# A nanobody interface with the flagellar protein FliT

The target is the flagellar protein FliT from Rhodocyclales.

Target sequence: MPHELEHYETMCRISIMMLEAARQNDWTRLGLLEAEVAGLRDHLQALGEAGKPSELSESQRARKRELIQLMLDHDREIRQHTEPWMASMRRLFAGASIEKNLRKAYGTGH

Starting nanobody, numbered sequentially along the chain: QVQLVESGGGLVQAGGSLRLSCAASGSTSGLVSTGWYRQAPGKQRELVAVIYLLGAKLYADSVEGRSTISSDNAKNTVYLQLSSLKPEDTAVYYCNAQAAGPRGPGTREDYWGQGTQVTVSS

This is the structural model for those sequences.
């Protein structure tokens, strides 16, 4: 398994856990998982993995595209859960640090 | 509010093995990764290996196949097993842990240990 595809599999697995956390209103867990994905990306850049040429076969490229689409679909549903929670938190706990982290990641923006 | 203490360094002959330990204490519930960096004299500090909360692992090419990172969550301890050691592995090894940052979106807090010396003789 090429390292590139392994990294996409890992990120997709984390995105599934993020979706599960969002569905269960576990906002603390969602915030930790977001930080893990961000850290993973930073470490991959530090190792030089982000710029390496792909040696993927056609079936591996198709899998990569599938993983990317799944992560996009998960992000879309995560946002559907976080928006109502963010509105409630703004009324009760303005400025709370976990709300700030989730708002940056999943807040409404244009 | 996280303290990291490394142990397990020392002098070892080429071809030998060492296990480095990084024990974390304090407010560890927010940690999302723990890893190891090393710095040889006159060189930049480089990432060696990292383990994430969910068990994913990354290794630098220079140690892949010769190292294993693992965690014992009950002890808040992360281990780096180094084998088939070479003189070029001589360095100070630093533990690093990252936590989700409280200061705003996209921030992370880094915690560093004091380092443990690994010296590989030929």
């Amino acid at each position: 398994m090429p390292h590139e595809l392994e990294h996409y599999e890992t990120m997709c697995r984390i995105s599934i856990m993020m979706l599960e956390a969002a569905r269960q209103n576990d906002w603390t867990r969602l915030g930790l998982l977001e930080a893990e994905v961000a850290g993973l990306r930073d470490h991959l850049q530090a190792l030089g993995e982000a710029g390496k040429p792909s040696e993927l076969s056609e079936s591996q490229r198709a899998r990569k595209r599938e993983l990317i689409q799944l992560m996009l679909d998960h992000d879309r549903e995560i946002r559907q859960h976080t928006e109502p929670w963010m509105a409630s938190m703004r009324r009760l706990f303005a400025g709370a640090s976990i709300e700030k982290n989730l708002r940056k990641a999943y807040g409404t923006g244009h | 509010q996280v303290q990291l203490v490394e142990s397990g360094g020392g002098l070892v002959q080429a071809g030998g093995s060492l296990r480095l330990s990084c024990a974390a204490s304090g407010s560890t519930s927010g940690l999302v990764s723990t890893g190891w960096y090393r710095q040889a004299p006159g060189k930049q500090r480089e990432l060696v290996a990292v383990i994430y909360l969910l068990g994913a692992k990354l290794y630098a090419d220079s140690v892949e196949g010769r190292s294993t990172i693992s965690s014992d969550n009950a002890k808040n301890t992360v281990y780096l097993q180094l084998s088939s050691l070479k003189p070029e592995d001589t360095a100070v090894y630093y533990c690093n842990a990252q936590a989700a940052g409280p200061r705003g979106p996209g921030t992370r807090e880094d915690y560093w240990g004091q380092g443990t010396q690994v010296t590989v003789s030929s």

The structures and effects described here are all predictions from a model, and none has been tested by experiment.

## CDR2 and CDR1 along the target helix

The first mutant, Y52L in the binder's CDR2, ranks worse than the starting design. Y52 lies against target E36, G39, L40 and H43, on successive turns of one helix, and forms a hydrogen bond with H43. With leucine, the model finds no reliable binding arrangement. Leucine is hydrophobic but has neither the ring nor the hydroxyl, and either loss could be responsible.

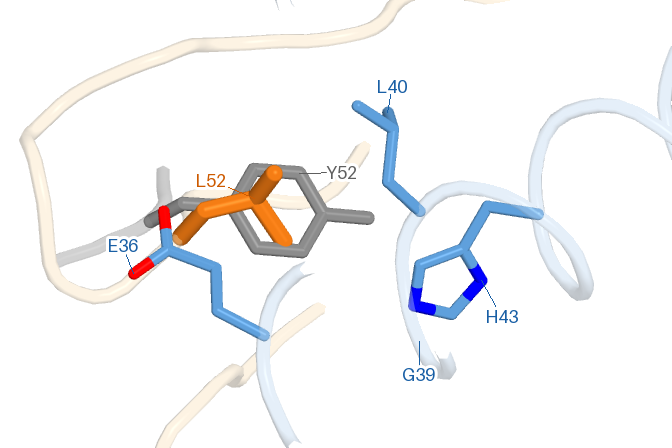
Binder substitution Y52L, with the old side chain in gray, the new one in orange, and target E36, G39, L40 and H43 in blue. These views use one predicted model apiece and draw its polar contacts as dashes; only those that persist from model to model count as bonds in the text.

V32W, in CDR1, also scores below the starting design. The binder's valine sits against target L32, A35 and E36, further along the same helix, whereas the tryptophan mutant cannot be placed with confidence. A plausible reading is that a spot suited to a compact side chain has too little room for an indole ring.

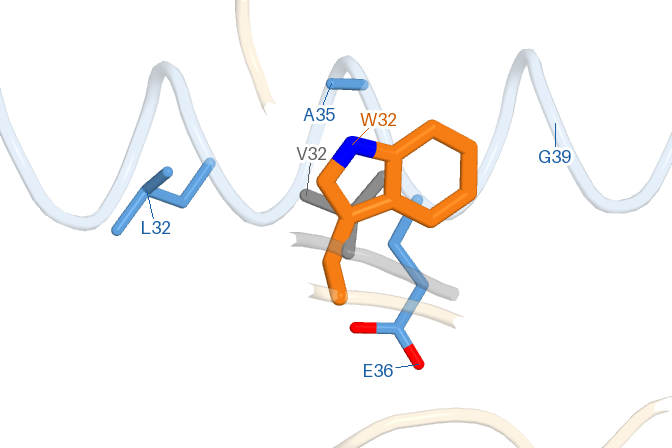
Binder V32W beside target L32, A35, E36 and G39.

With S33R, at the next CDR1 position, the modelled interaction gets much weaker. The serine only grazes target H43, so there is little direct contact to lose, yet with arginine the binding geometry becomes uncertain. The cost probably comes from what is added: a long, charged side chain near the histidine that binder Y52 and its neighbors rest on.

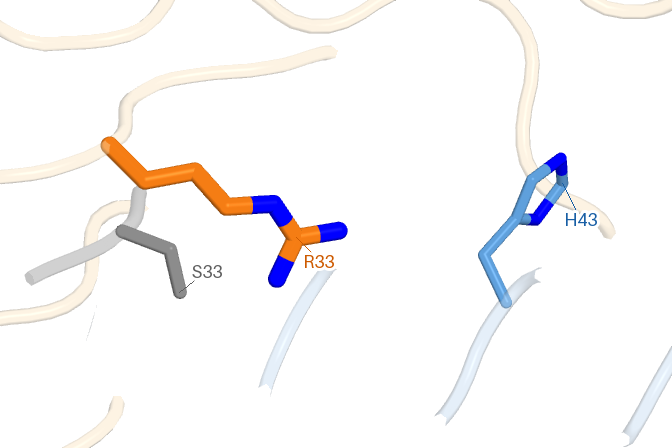
Binder S33R next to target H43.

## The CDR3 loop and the side chains around target E36 and H43

The CDR3 substitution G104R leaves the ranking about where it was. Neither glycine nor arginine keeps a consistent contact with the target, which suggests that the new charge has no partner. Elsewhere, the backbone hydrogen bond from binder L54 to target E36 disappears without an evident penalty. The substitution is not carried forward.

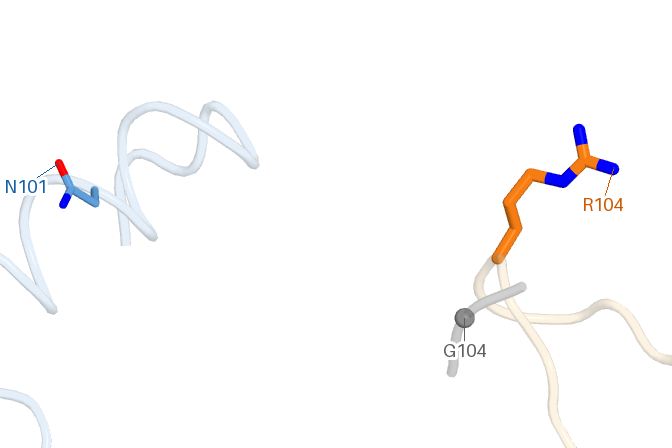
Binder G104R, shown with target N101.

Y52N is predicted to destabilize the complex severely compared with the starting design. The tyrosine's contacts with target E36, G39, L40 and H43 give way to a poorly defined pose. Asparagine can form hydrogen bonds, but it is probably too short to reach H43 from the same backbone position, and it offers little nonpolar surface to L40.

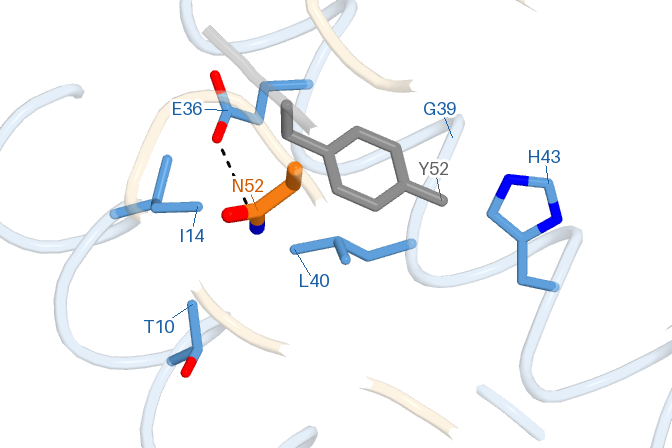
Binder Y52N among target T10, I14, E36, G39, L40 and H43.

The V32R mutant ranks worse than the starting design. An arginine here could in principle pair with target E36, but the model settles on no dependable structure that shows this. Since tryptophan also scores lower, the likely common cause is that both are too large for the valine's place against target L32, A35 and E36.

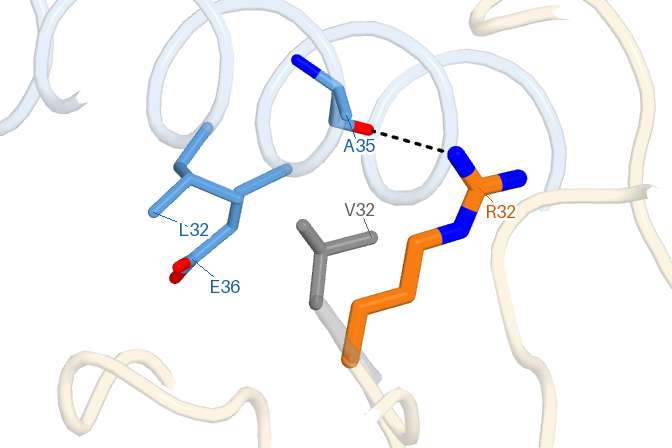
Binder V32R facing target L32, A35 and E36.

V50H, in CDR2, weakens the modelled interaction. Valine provides a small nonpolar surface for target H43, and once it becomes histidine the binder's placement is in doubt. A larger, polar ring may crowd H43 or be buried without a suitable hydrogen-bond partner.

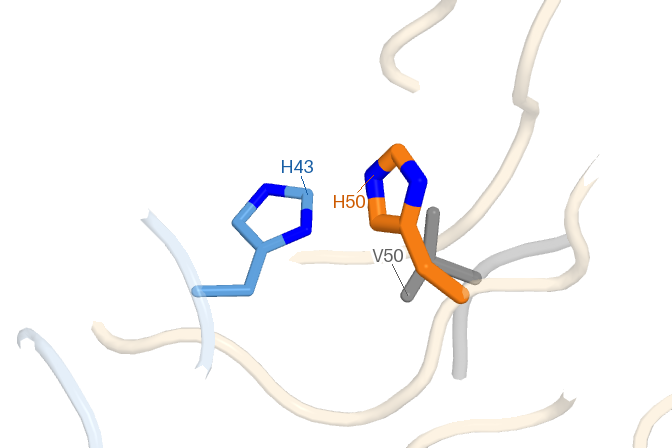
Binder V50H alongside target H43.

Y52D scores below the starting design as well, and it too lacks a trustworthy pose. Aspartate removes the ring that covers target G39 and L40 and brings a negative charge close to target E36, both of which could be unfavorable. The contacts do not explain why the drop is smaller than with neutral asparagine.

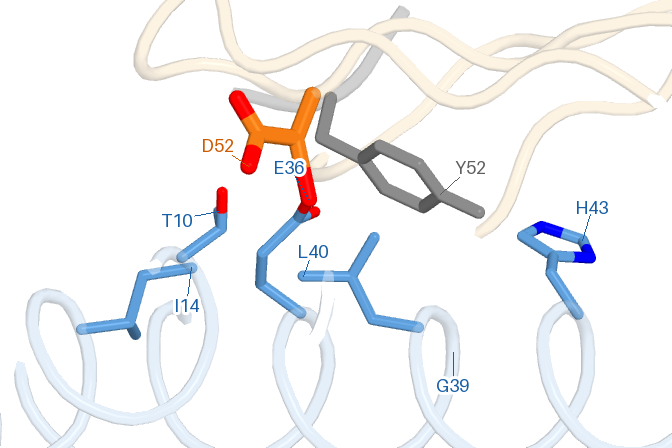
Binder Y52D with target T10, I14, E36, G39, L40 and H43 around it.

L53I, also in CDR2, makes essentially no difference to the ranking. Leucine and isoleucine each just brush target E36, so moving the branch point of this hydrophobic side chain appears to change little at the interface. The starting sequence remains the best design so far.

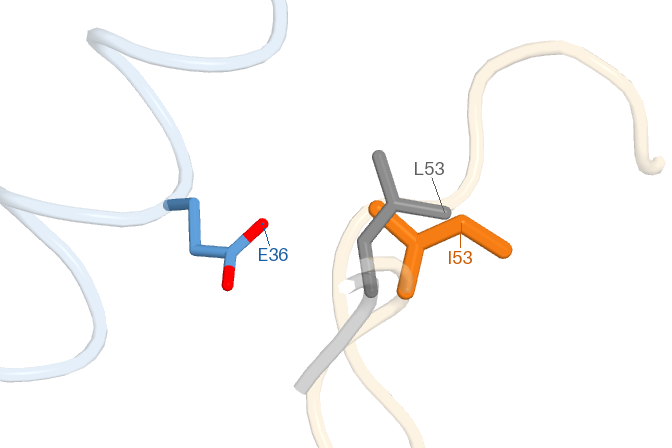
Binder L53I near target E36.

## CDR2 and the helical face of FliT

With A56Y, the modelled interaction gets much stronger, and this mutant becomes the best design so far. The binder's alanine hardly reaches target T10. Tyrosine lies against T10 and I14 on one helical segment of the target and against E36 and L40 on another. The gain plausibly comes from a broad ring covering surface that a methyl group leaves open, including the hydrophobic I14 and L40.

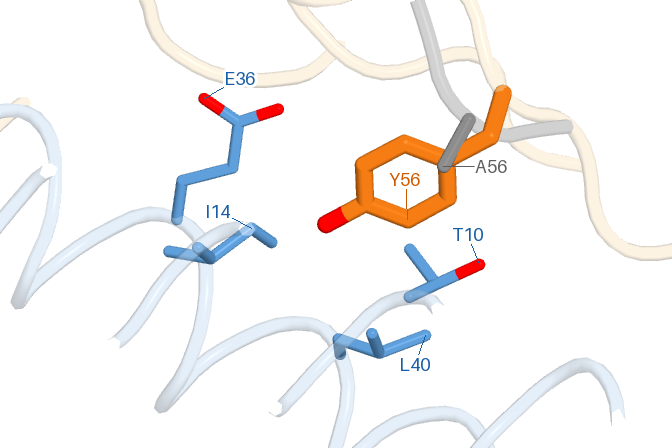
Binder A56Y with target T10, I14, E36 and L40.

Added to the A56Y design, Y52W ranks far worse. In that design, Y52 rests on target E36, L40 and H43 and keeps its hydrogen bond to H43, while the tryptophan mutant has no well-determined bound position. Aromatic character alone is evidently not enough. The indole is wider and holds its hydrogen-bond donor in a different place, so it may fit neither the space nor the histidine.

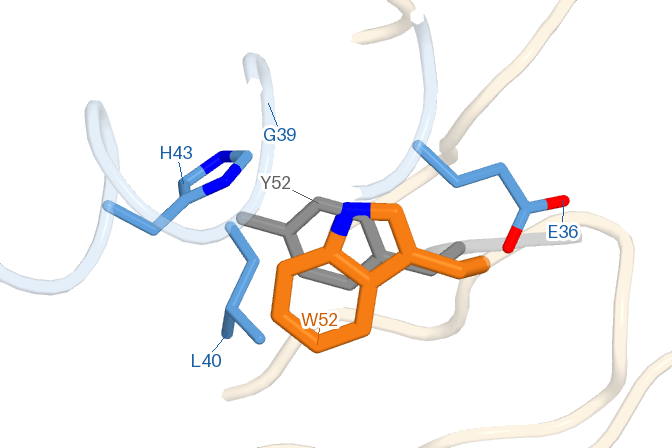
Binder Y52W against target E36, G39, L40 and H43.

L53R is predicted to stabilize the complex relative to A56Y alone, so the best design so far now carries both substitutions. Before the change, binder L53 makes a backbone hydrogen bond to target E36. The arginine has only glancing contact with target L32 and E36, and binder A100 loses its packing against target L32. These contacts do not account for the gain. A positive charge near the acidic E36 may help at a distance, which would fit the neutral result for isoleucine, but no salt bridge appears.

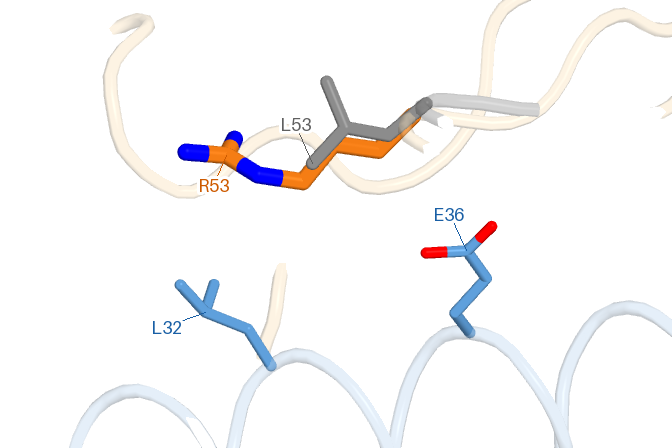
Binder L53R near target L32 and E36.

## CDR3 and its target neighbors

G104S scores about level with the best design so far. Glycine has no lasting target contact, whereas serine touches target N101 and forms a hydrogen bond with it. Binder P105 also meets target L102, and binder A100 regains target L32. The extra contacts bring no clear benefit, perhaps because an exposed hydrogen bond merely replaces one with water. Glycine is retained.

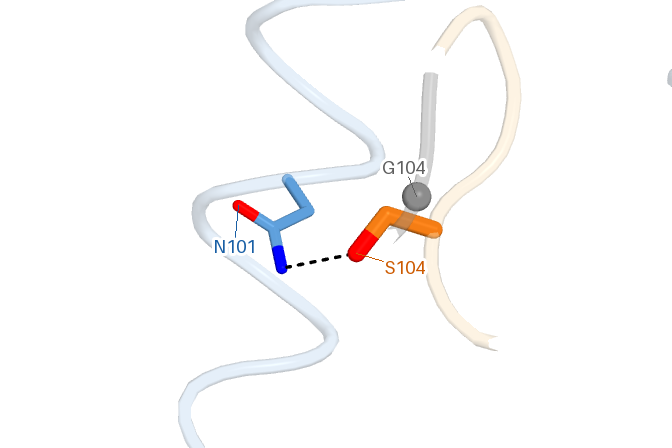
Binder G104S beside target N101.

The modelled interaction is likewise little changed by Q98E in CDR3. Glutamine and glutamate are similar in shape, and both only skim target G39 and H43, so the added charge seems to matter little. Binder A100 again recovers its contact with target L32 without lifting the ranking, and the substitution is not kept.

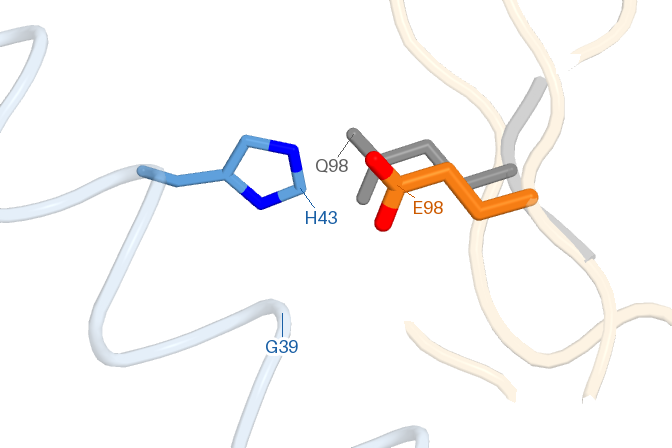
Binder Q98E with target G39 and H43.

## CDR2 beside target H43 and T10

Y52K scores far below the best design so far. Lysine preserves the contacts with target E36 and L40 and even forms a hydrogen bond to H43, but it loses the tyrosine's packing against that histidine. This suggests that a hydrogen bond at the end of a flexible chain cannot replace one presented by a flat, rigid ring.

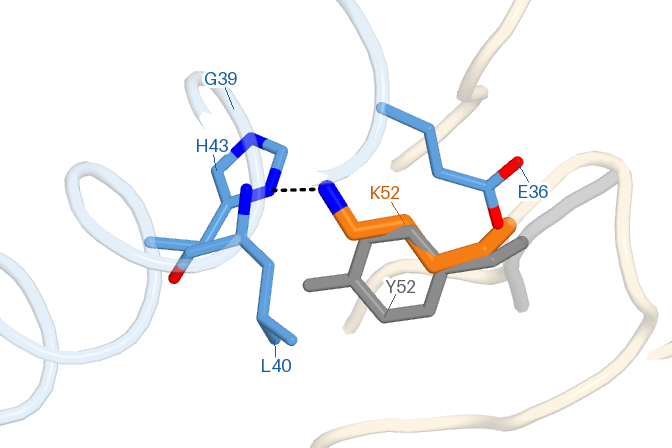
Binder Y52K facing target E36, G39, L40 and H43.

The Y56I mutant ranks worse than the best design so far. With R53 present, binder Y56 packs only against target T10, and isoleucine does the same. Meanwhile, binder Y52 gains contact with target G39 and hydrogen bonds to the backbone of G39 and L40, so the contacts leave the decline unexplained. The ring may cover this surface better than either alanine or a branched aliphatic side chain, and Y56 stays.

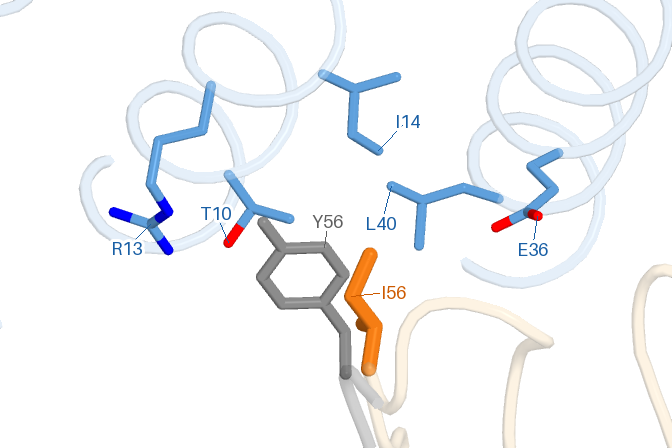
Binder Y56I among target T10, R13, I14, E36 and L40.

Y52F, which removes only the hydroxyl, makes the modelled interaction much weaker. Phenylalanine lies against target E36, G39 and L40, but it neither packs against H43 nor bonds to it. New contacts from binder L58 to target H43 and from binder A100 to target L32 do not make up the difference. Read alongside the lysine mutant, this implies that position 52 needs the ring and the hydroxyl together.

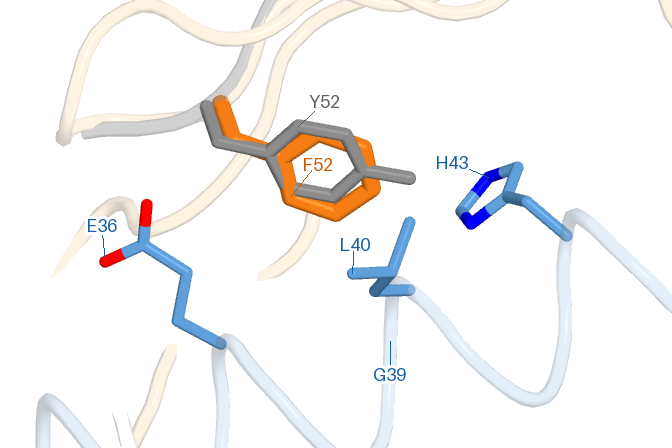
Binder Y52F beside target E36, G39, L40 and H43.

## The interface as a whole

The best design overall carries A56Y and L53R. It ranks far better than the starting nanobody, and its interface is predicted with confidence.

Final sequence: QVQLVESGGGLVQAGGSLRLSCAASGSTSGLVSTGWYRQAPGKQRELVAVIYRLGYKLYADSVEGRSTISSDNAKNTVYLQLSSLKPEDTAVYYCNAQAAGPRGPGTREDYWGQGTQVTVSS

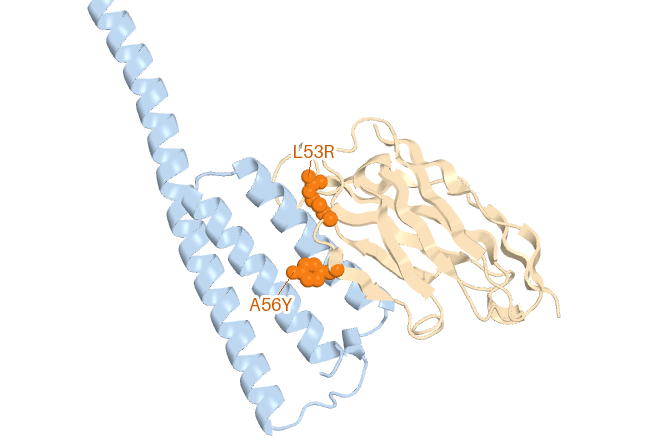
The final complex, with FliT in pale blue, the nanobody in pale orange, and the side chains from L53R and A56Y as orange spheres.

The predictions favor a binder whose CDR2 covers the FliT helix around E36, L40 and H43. The clearest preference is for tyrosine at binder position 52, where it packs against all three and forms a hydrogen bond to H43. Leucine, asparagine, aspartate, tryptophan, lysine and phenylalanine all rank worse there. At binder position 56, beside target T10, tyrosine is preferred to alanine and isoleucine. At position 53, arginine scores above leucine, possibly through attraction to target E36.

Around this center, the model favors small side chains on the binder: valine at 32 against target L32, A35 and E36, and serine at 33 and valine at 50 near target H43. The larger replacements tried at these positions are all predicted to destabilize the complex, so added bulk is best avoided there. The substitutions tried at binder positions 98 and 104 are tolerated but offer no predicted gain.

Other contacts in the final model come from positions that no mutant probes, so their preferences remain open. Binder L54 covers target I14, M17 and E36, binder L58 covers target L40, L44 and L47, and the binder's own L47 meets target H43 and L47. Salt bridges join binder R108 to target D42 and binder D61 to target K52, although D61 also sits near the like-charged target E49. Binder E64 forms a hydrogen bond with target H3. Within that setting, the predictions favor tyrosines at binder positions 52 and 56, arginine at 53, and compact residues at 32, 33 and 50.